# A Nanobody on a Proline Turn: Reading the Interface Residue by Residue

A proline stands out on this target. It sits in an exposed turn between two helices, rigid and greasy, the sort of surface that aromatic side chains cover well. Around it lie a patch of helix with small and hydrophobic residues, a phenylalanine further along, and an arginine on a neighbouring strand. The question for any binder is which side chains suit each of these spots.

The target is a bacterial YCII-related domain-containing protein, and the sequence shown may be just one domain of it. The binder is a nanobody, a single antibody domain that makes contact mostly through three loops, CDR1 to CDR3. The structures are computed, and each verdict on binding is read off how good the interface looks in them; nothing here has been measured.

Target sequence: MSDVTHYLYKIQPSRPEMLTHGPTPKEAEIVSQHFAYLKQLTEQGVVILAGRTLNTDESSFGIVILQADSETTARQVMNHDPAVKHEVMHAELFPYRIALMAQNDGP

Starting nanobody: EVQLVESGGGLVQTGGSLRLSCTASGSNFNFYWMGWYRQVPGTQYELVAGILSDGSSNYEDSVKGRFTISRDNAKNTLYLQMNSLKPEDTGMYYCAGWNLPFNQVSWGQGTQVTVSS

Predicted structure:
Amino acid sequence: MSDVTHYLYKIQPSRPEMLTHGPTPKEAEIVSQHFAYLKQLTEQGVVILAGRTLNTDESSFGIVILQADSETTARQVMNHDPAVKHEVMHAELFPYRIALMAQNDGP
Amino acid sequence: EVQLVESGGGLVQTGGSLRLSCTASGSNFNFYWMGWYRQVPGTQYELVAGILSDGSSNYEDSVKGRFTISRDNAKNTLYLQMNSLKPEDTGMYYCAGWNLPFNQVSWGQGTQVTVSS
Repeated sequence: MSDVTHYLYKIQPSRPEMLTHGPTPKEAEIVSQHFAYLKQLTEQGVVILAGRTLNTDESSFGIVILQADSETTARQVMNHDPAVKHEVMHAELFPYRIALMAQNDGP
Repeated sequence: EVQLVESGGGLVQTGGSLRLSCTASGSNFNFYWMGWYRQVPGTQYELVAGILSDGSSNYEDSVKGRFTISRDNAKNTLYLQMNSLKPEDTGMYYCAGWNLPFNQVSWGQGTQVTVSS
């Protein structure tokens, strides 16, 4: 009964110059579709967290943490990301454990 | 909503100069990257020049030495000084800004540049 229920995909630009020199028109369109895709999945509760590092050198990356019943389902979510589908970004999928998460305990 | 508005296009003779401006208005907004694209008739869009918030800039090879990109971060305004214009520079010029945290690119409506021989 113990199952992997979360997955992470790490995502990076296929062309590093997209961050340092700016997107091509095609890249700009796909990047906007990618954000819309993740926003929709977050609203549906499929994506738990999506974010990116703010550096722009080759080491920059984004992560998407999602819920899925199987690796197959998680991989379908990753592969349907417009950035992955159109090869504007490359992604790699990992099974994932959320070990700790901060609670909102504001001042 | 952020709006980008270009100005400064027009008709100019070969060898002439134009200065394009692009001002962002609307919500409080800082672009990490801003740039100018152009669509020359019969071609696809191409990136002409880009500039980061720290002032680091890059240019398409065909405009290096003739065009200068700059930005005023306090006013969210982007400029393109175009010197030594050629008929090949004719096209619709678009301003764009990238809001990196949201991976969103905003575009202006475009301004026409026509270089006559």

Residues are numbered straight along each chain, not by an antibody scheme. The proline is the target's Pro23, in the turn His21-Gly22-Pro23. In the starting model, the nanobody's Trp33, Tyr37 and Trp98 all touch it. CDR3 runs on from there, with Leu100 and Asn103 at the target's Arg52, Phe102 and Gln104 on its Phe35, and Val105 on its Ala28. Each variant below changes the running best, which at first is this starting design.

## The Proline Turn and Its Rim

The first variant combines Tyr32Thr in CDR1, Leu52Phe in CDR2 and Phe102Val in CDR3. Tyr32 hydrogen-bonds to and packs on the target's Thr56, Leu52 only grazes Leu19 and Thr20, and Phe102 lies on Phe35. Predicted binding is weaker, and the running best stays. The model no longer places any of the three new side chains reliably. Threonine and valine offer less surface than the rings they replace, which may contribute, but the three effects can't be separated.

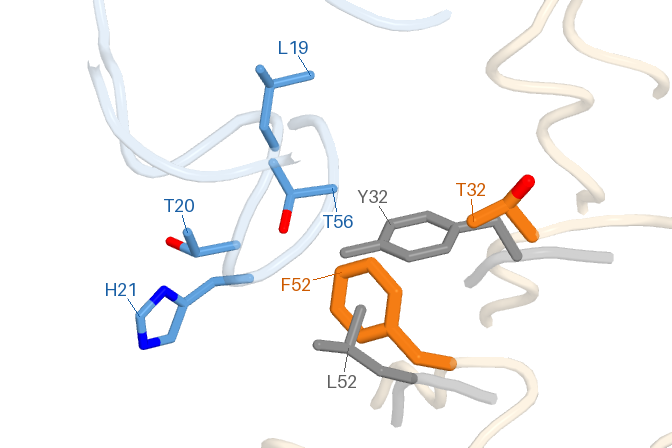
Leu52Phe and Tyr32Thr near the target's Leu19, Thr20, His21 and Thr56, with the old side chains in gray, the new ones in orange and the target in blue. These views use one predicted model apiece and draw its polar contacts as dashes; the text follows the consensus of the predictions, so the two can differ.

Next comes Trp98Ile, alone. Trp98, in CDR3, covers the target's Met18, Leu19 and Pro23. The substitution is predicted to weaken binding, so it is not kept. Ile98 has no dependable position in the model. Isoleucine is hydrophobic too, but it lacks the broad, flat ring system of tryptophan, a likely reason for the loss.

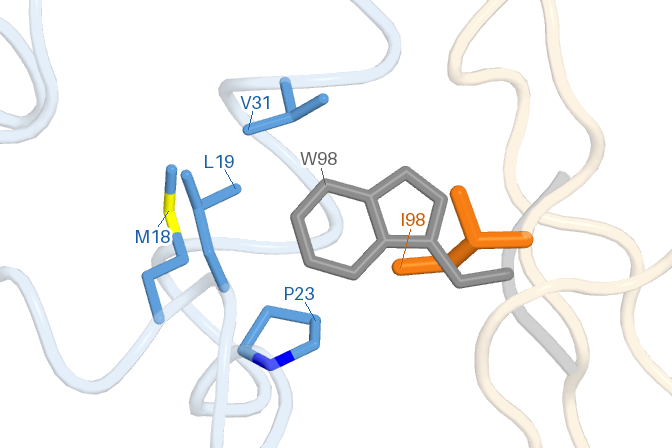
Trp98Ile beside the target's Met18, Leu19, Pro23 and Val31.

Another variant pairs Trp98Ile with Leu52Pro, so the wide contact of Trp98 and the light touch of Leu52 on Leu19 and Thr20 both change. The result is a predicted loss, and the running best is unchanged. Neither new residue is placed with confidence. Ile98 already carries a loss by itself, so it probably accounts for at least part of this one; what Pro52 adds is unclear.

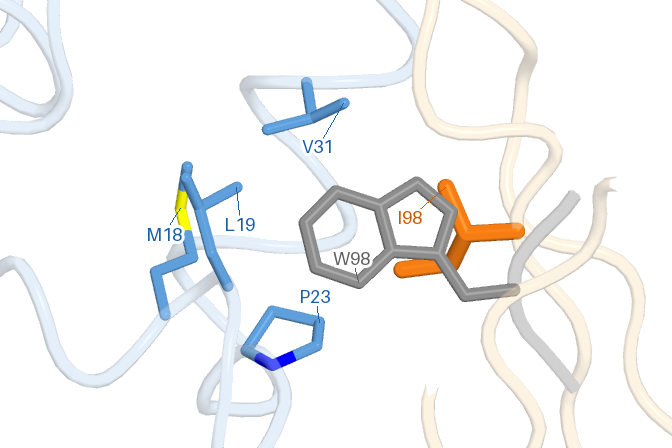
Trp98Ile, from the pair with Leu52Pro, beside the target's Met18, Leu19, Pro23 and Val31.

## CDR3 Along the Helix

Further along CDR3, one variant joins Phe102Leu to Val105Asp. Phe102 packs on the target's Phe35, and Val105 rests on Ala28. Predicted binding is weaker, and the variant is dropped. Both new side chains lack a trustworthy placement. Asp105 puts a negative charge where a hydrophobic side chain had faced an alanine, which is a plausible cause, though the pair doesn't isolate it.

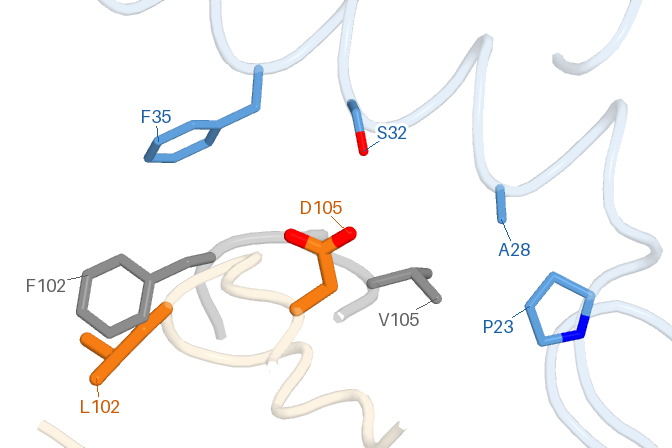
Val105Asp and Phe102Leu near the target's Pro23, Ala28, Ser32 and Phe35.

A triple variant carries Asn58Asp in CDR2 with Leu100Ile and Phe102Tyr in CDR3. The side chain of Asn58 hydrogen-bonds to the backbone of the target's His21 and packs on that residue; Leu100 packs on Arg52, and Phe102 on Phe35. This combination, too, is predicted to weaken binding and is set aside. None of the three replacements is placed reliably. Asp58 trades a neutral amide for a charge, which may upset the contact with His21, but the blame could lie with any of them.

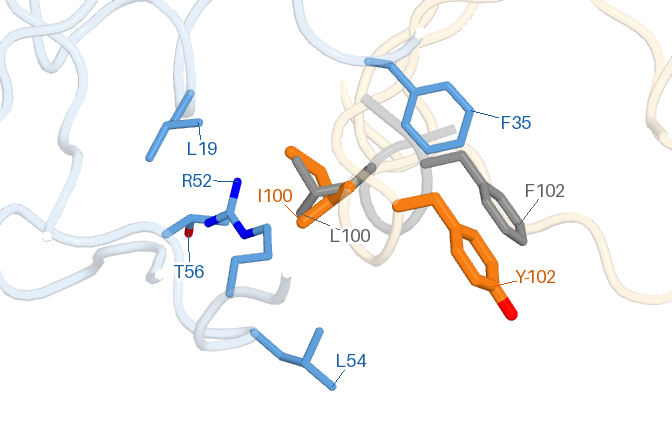
Leu100Ile and Phe102Tyr near the target's Leu19, Phe35, Arg52, Leu54 and Thr56.

## Around His21 and Arg52

Tyr32Phe, Trp33Leu and Asn58Lys come together in the next variant. Tyr32 bonds to and packs on the target's Thr56. Trp33 hydrogen-bonds through its side chain to the backbone of His21 and covers His21, Gly22 and Pro23, while Asn58 holds His21 from CDR2. The predicted loss is large, and the running best stands. The new residues have no settled positions. Leu33 can't form a side-chain hydrogen bond and has no aromatic ring, so it is a reasonable suspect, but not the only one.

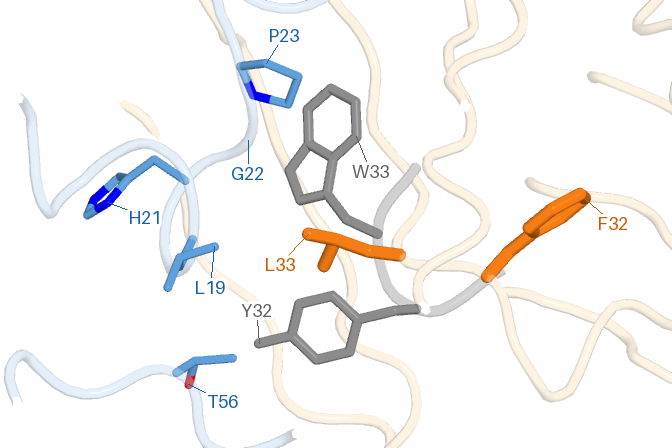
Trp33Leu and Tyr32Phe near the target's Leu19, His21, Gly22, Pro23 and Thr56.

At the Arg52 end, a variant combines Leu100Gln with Asn103Trp. Leu100 packs on the target's Arg52; Asn103 hydrogen-bonds to that arginine and packs on Val31. Predicted binding is about the same, which is not enough to replace the running best. Gln100 now only skims Arg52 and Leu54, while Trp103 spreads over Ile11, His34, Arg52 and Met89, and the binder's Tyr32 gains packing on Arg52. The large surface of Trp103 may make up for the hydrogen bond that is gone.

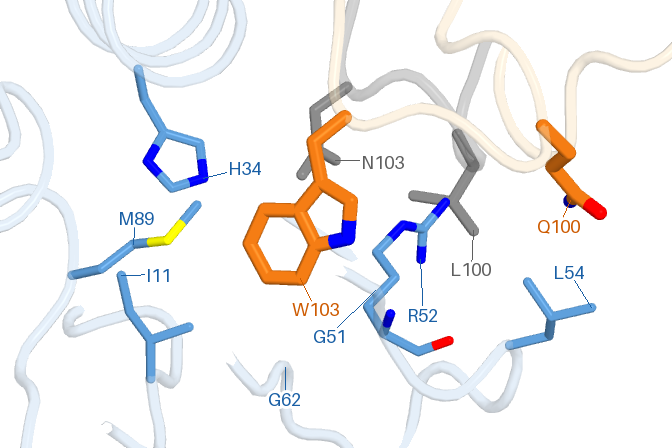
Asn103Trp and Leu100Gln near the target's Ile11, His34, Gly51, Arg52, Leu54, Gly62 and Met89.

Tyr32Arg, Trp98Val and Leu100Trp form another triple. The old residues touch, in turn, Thr56, the group of Met18, Leu19 and Pro23, and Arg52, all on the target. Predicted binding hardly moves, and nothing is carried forward. Arg32 packs on Leu54, Val98 keeps only Pro23, and Trp100 lightly meets Arg52. Val98 is smaller even than the isoleucine that did poorly here, so its partners may be compensating; the contacts don't show how.

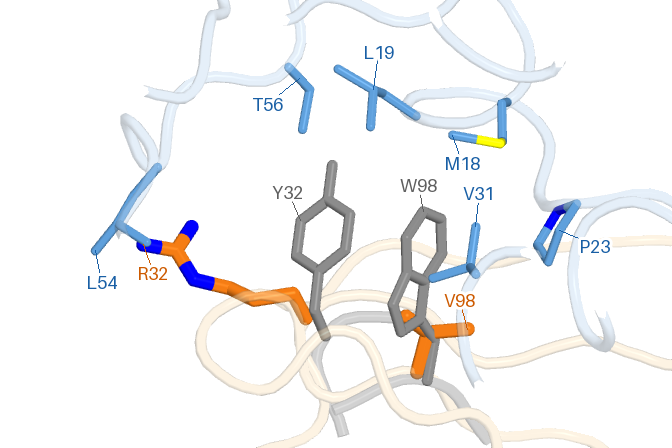
Trp98Val and Tyr32Arg near the target's Met18, Leu19, Pro23, Val31, Leu54 and Thr56.

Tyr32Phe then appears alone, removing only the hydroxyl from a side chain that bonds to and packs on the target's Thr56. There is no real change in predicted binding, and the running best remains. Phe32 packs on Leu19 as well as Thr56, and that extra hydrophobic contact may offset the missing hydrogen bond. It also suggests that the large loss of the earlier triple with Phe32 came mostly from Leu33, Lys58 or both.

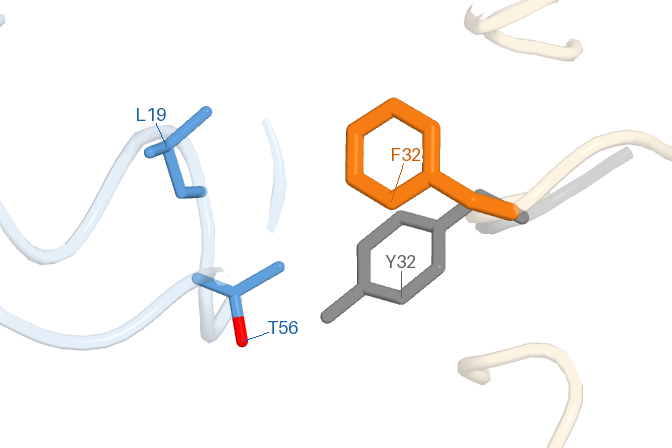
Tyr32Phe beside the target's Leu19 and Thr56.

## Position 98 and Its Neighbours

One variant changes three CDR3 residues: Trp98Tyr, Asn103Gly and Gln104Ala. Trp98 covers the target's Met18, Leu19 and Pro23, Asn103 packs on Val31 and bonds to Arg52, and Gln104 packs on Phe35. The prediction comes out level, so the starting design is still the one to beat. Tyr98 packs on Pro23, Gly103 just brushes Val31 and Phe35, and Ala104 stays against Phe35. Glycine has no side chain to bond Arg52, so any benefit elsewhere may be cancelled there.

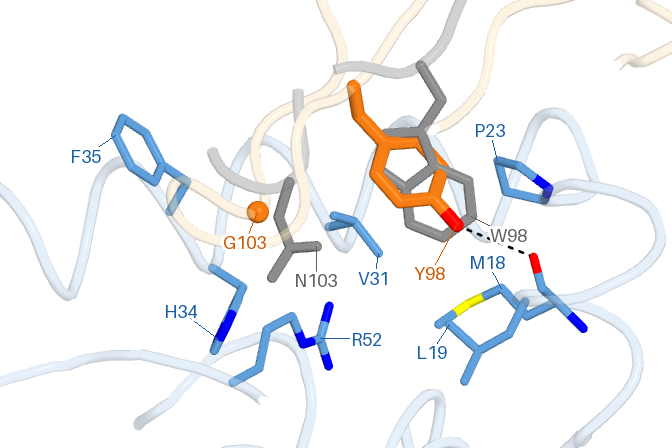
Trp98Tyr and Asn103Gly near the target's Met18, Leu19, Pro23, Val31, His34, Phe35 and Arg52.

With Phe102Met, a single substitution, the ring that packs on the target's Phe35 gives way to a flexible hydrophobic chain. Predicted binding is practically unaltered, and the change is not adopted. Met102 still packs on Phe35, which suggests that this spot needs hydrophobic surface more than it needs a ring.

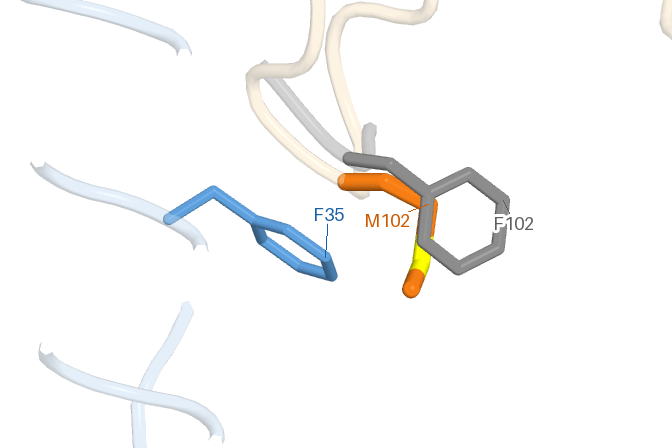
Phe102Met against the target's Phe35.

Trp98Asp, also single, puts an acid where Trp98 had covered the target's Met18, Leu19 and Pro23. A predicted loss follows, and the running best holds. The model gives Asp98 no firm location. A small, charged side chain is a poor match for such a hydrophobic group, the likely explanation.

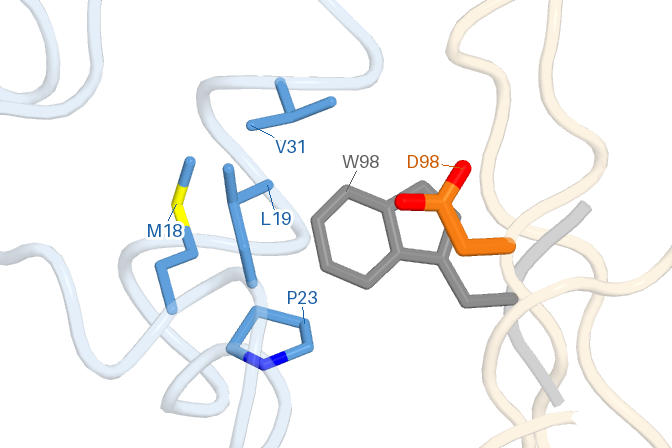
Trp98Asp beside the target's Met18, Leu19, Pro23 and Val31.

Tyr32Glu and Phe102Tyr are tried as a pair, at the contacts with the target's Thr56 and Phe35. Predicted binding is much as before, and the running best keeps its place. Glu32 scarcely meets Thr56, Tyr102 still packs on Phe35, and the binder's Asn103 now packs on His34. Tyr102 keeps the aromatic ring, which probably helps it hold its place.

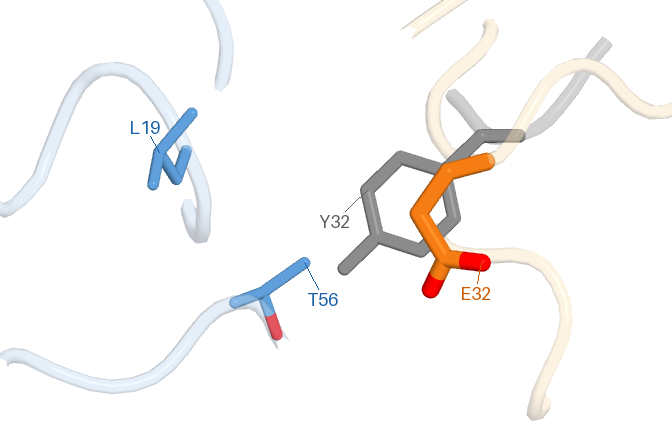
Tyr32Glu beside the target's Leu19 and Thr56.

Trp98Tyr returns, this time alone, at the contact with the target's Met18, Leu19 and Pro23. Predicted binding is stronger, and Tyr98 becomes part of the new running best. It packs on Leu19, Pro23 and Val31, and the binder's Pro101 picks up Leu54. Tyrosine is smaller than tryptophan but still aromatic, and may simply fit this crowded spot better.

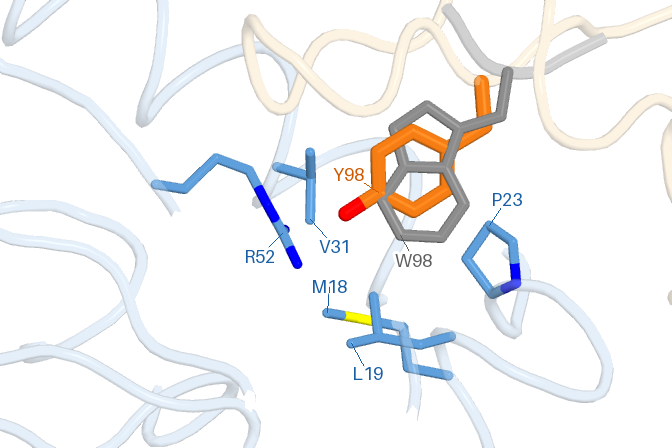
Trp98Tyr beside the target's Met18, Leu19, Pro23, Val31 and Arg52.

## From Leu19 to Phe35

On that background, a variant brings together Phe29Thr and Tyr32His in CDR1 and Gln104Asn in CDR3. Phe29 has no steady contact with the target. Tyr32 now bonds to the backbone of Leu19 and packs on Leu19 and Thr56, and Gln104 packs on Phe35. The trio is predicted to strengthen binding and is carried forward. His32 keeps the bond to Leu19 and the packing on Thr56, while Asn104 stays on Phe35 and bonds to Ser32. Leu52 gains Thr20 and Leu100 gains Leu54, though Trp33 loses its hydrogen bond to His21. The new bond of Asn104 may help, but the gain belongs to the three together.

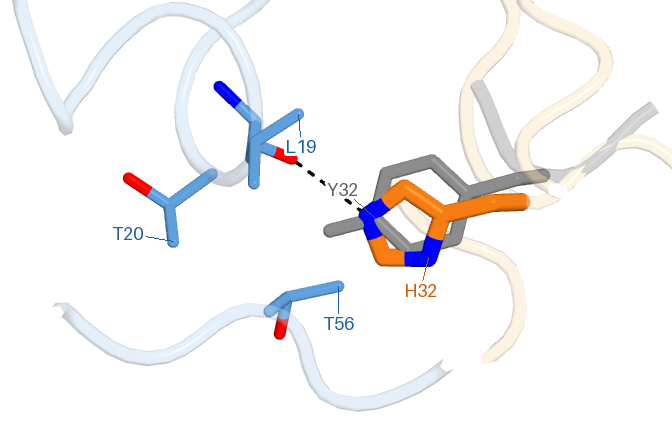
Tyr32His beside the target's Leu19, Thr20 and Thr56.

The next triple is Trp33Tyr, Asn103Ser and Val105Leu. Trp33 still covers the target's His21, Gly22 and Pro23. Asn103 bonds to and packs on His34, and Val105 packs on Ala28 and Val31 while its backbone hydrogen-bonds to Ser32. Predicted binding is much weaker, and the running best is kept. All three replacements lack a reliable placement. Tyr33 has less aromatic surface and Leu105 more bulk than the residues they replace; either may hurt, and the variant can't say which.

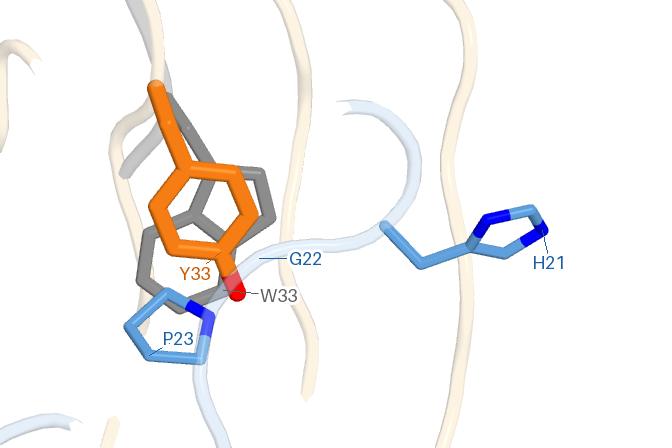
Trp33Tyr beside the target's His21, Gly22 and Pro23.

Pro101Ala and Phe102Leu sit side by side in CDR3, where Pro101 packs on the target's Leu54 and Phe102 on its Phe35. The pair brings a predicted gain and joins the running best. Ala101 only skims Arg52 and Leu54, but Leu102 still packs on Phe35. Elsewhere the binder's Glu1 forms a salt bridge with Lys39, Tyr98 adds Val31, and Asn103 packs on Arg52 instead of His34. Leucine keeps the hydrophobic contact at Phe35, which probably matters; the share of each substitution is unknown.

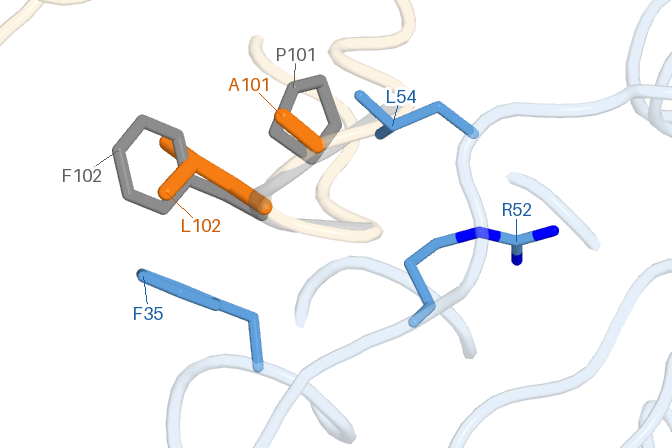
Pro101Ala and Phe102Leu near the target's Phe35, Arg52 and Leu54.

## Positions 104 and 98 Again

Asn104Gln lengthens, by itself, the side chain that packs on the target's Phe35. It is predicted to weaken binding by a wide margin, so Asn104 stays. Gln104 makes only faint contact with Val31, Ser32 and Phe35. Glu1 loses its salt bridge with Lys39, Tyr98 its packing on Met18, and Asn103 its bond to Arg52, though Asn58 gains His21. The two side chains share the same amide group, so the extra length is the likely problem.

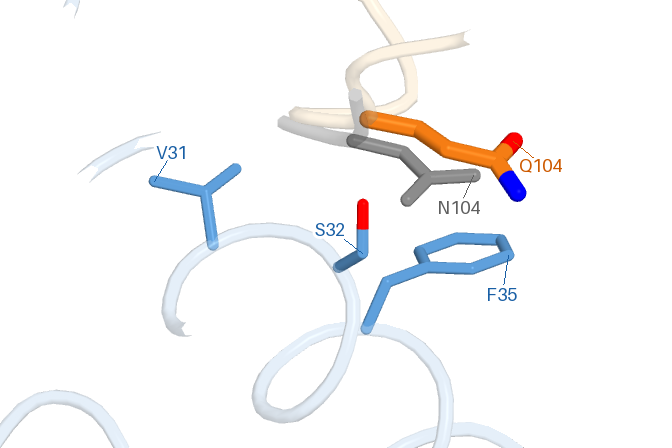
Asn104Gln near the target's Val31, Ser32 and Phe35.

Tyr98Trp puts tryptophan back, alone, where Tyr98 packs on the target's Met18, Leu19, Pro23 and Val31. The predicted loss is large, and Tyr98 is retained. Trp98 touches the same four residues, so its own contacts don't explain the result. The changes lie around it: the salt bridge from Glu1 to Lys39, the bond from His32 to Leu19 and the packing of Leu52 on Thr20 all vanish, while Leu47 gains Gly22 and Asn58 gains His21. The bulkier ring system may disturb its surroundings.

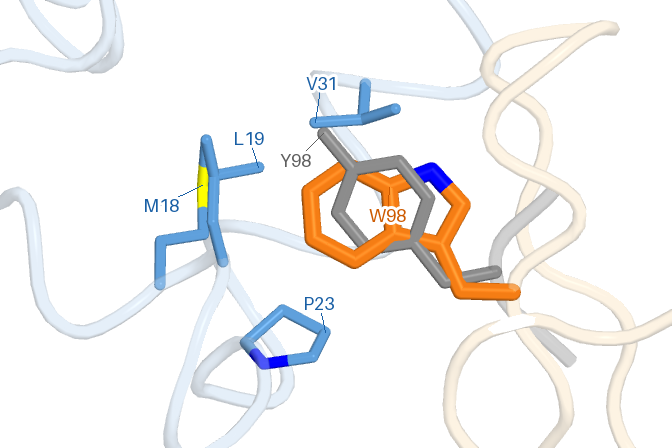
Tyr98Trp beside the target's Met18, Leu19, Pro23 and Val31.

## The Overall Best

The best design is therefore the one with Phe29Thr, Tyr32His, Trp98Tyr, Pro101Ala, Phe102Leu and Gln104Asn. Its predicted binding is far stronger than that of the starting nanobody, although the modelled interface earns only moderate confidence.

Final nanobody: EVQLVESGGGLVQTGGSLRLSCTASGSNTNFHWMGWYRQVPGTQYELVAGILSDGSSNYEDSVKGRFTISRDNAKNTLYLQMNSLKPEDTGMYYCAGYNLALNNVSWGQGTQVTVSS

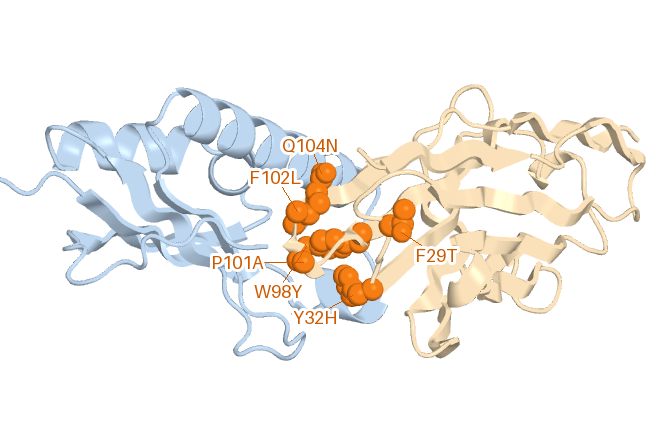
The whole final complex, with the target in pale blue, the binder in pale orange and the side chains that differ from the start as orange spheres.

## What This Target Wants From a Binder

The clearest lesson concerns position 98, facing Met18, Leu19, Pro23 and Val31. The predictions favor tyrosine: it gains when it replaces tryptophan, and the reverse change costs a great deal on the later background. Isoleucine and aspartate both lose there as single changes. Valine breaks even, but only in company.

Position 104, against Phe35, favors a short amide. Asparagine clearly beats the longer glutamine in the final setting, while alanine was merely neutral within a triple.

At position 102, also on Phe35, the predictions favor hydrophobic bulk. Methionine matches phenylalanine, and leucine appears in a winning pair. Leucine also appears in a losing pair with Asp105, which points to the aspartate without proving it. Valine was seen only in a losing combination.

Some positions look best left alone, with less certainty because their changes always came in groups. Trp33 covers the His21-Gly22-Pro23 turn, and both variants that replace it lose heavily. Asn58 near His21, Leu52 near Thr20 and Val105 against Ala28 and Val31 were likewise replaced only in losing variants. A charge at 58 or 105 is a risk the predictions give no reason to take.

Position 32 is more forgiving. Phenylalanine is neutral alone, arginine and glutamate are neutral in combinations, and histidine is part of a winning trio. Positions 100 and 103, near Arg52, also accept some changes in neutral combinations, so a design need not depend on one exact side chain there. Tyr37 and Tyr45, which pack on Pro25, were never varied, so their value remains an assumption.

In short, the predictions favor aromatic cover over the proline turn, a tyrosine beside it, and hydrophobic surface plus a short amide at Phe35. They speak against charge or excess bulk in the tightly packed places.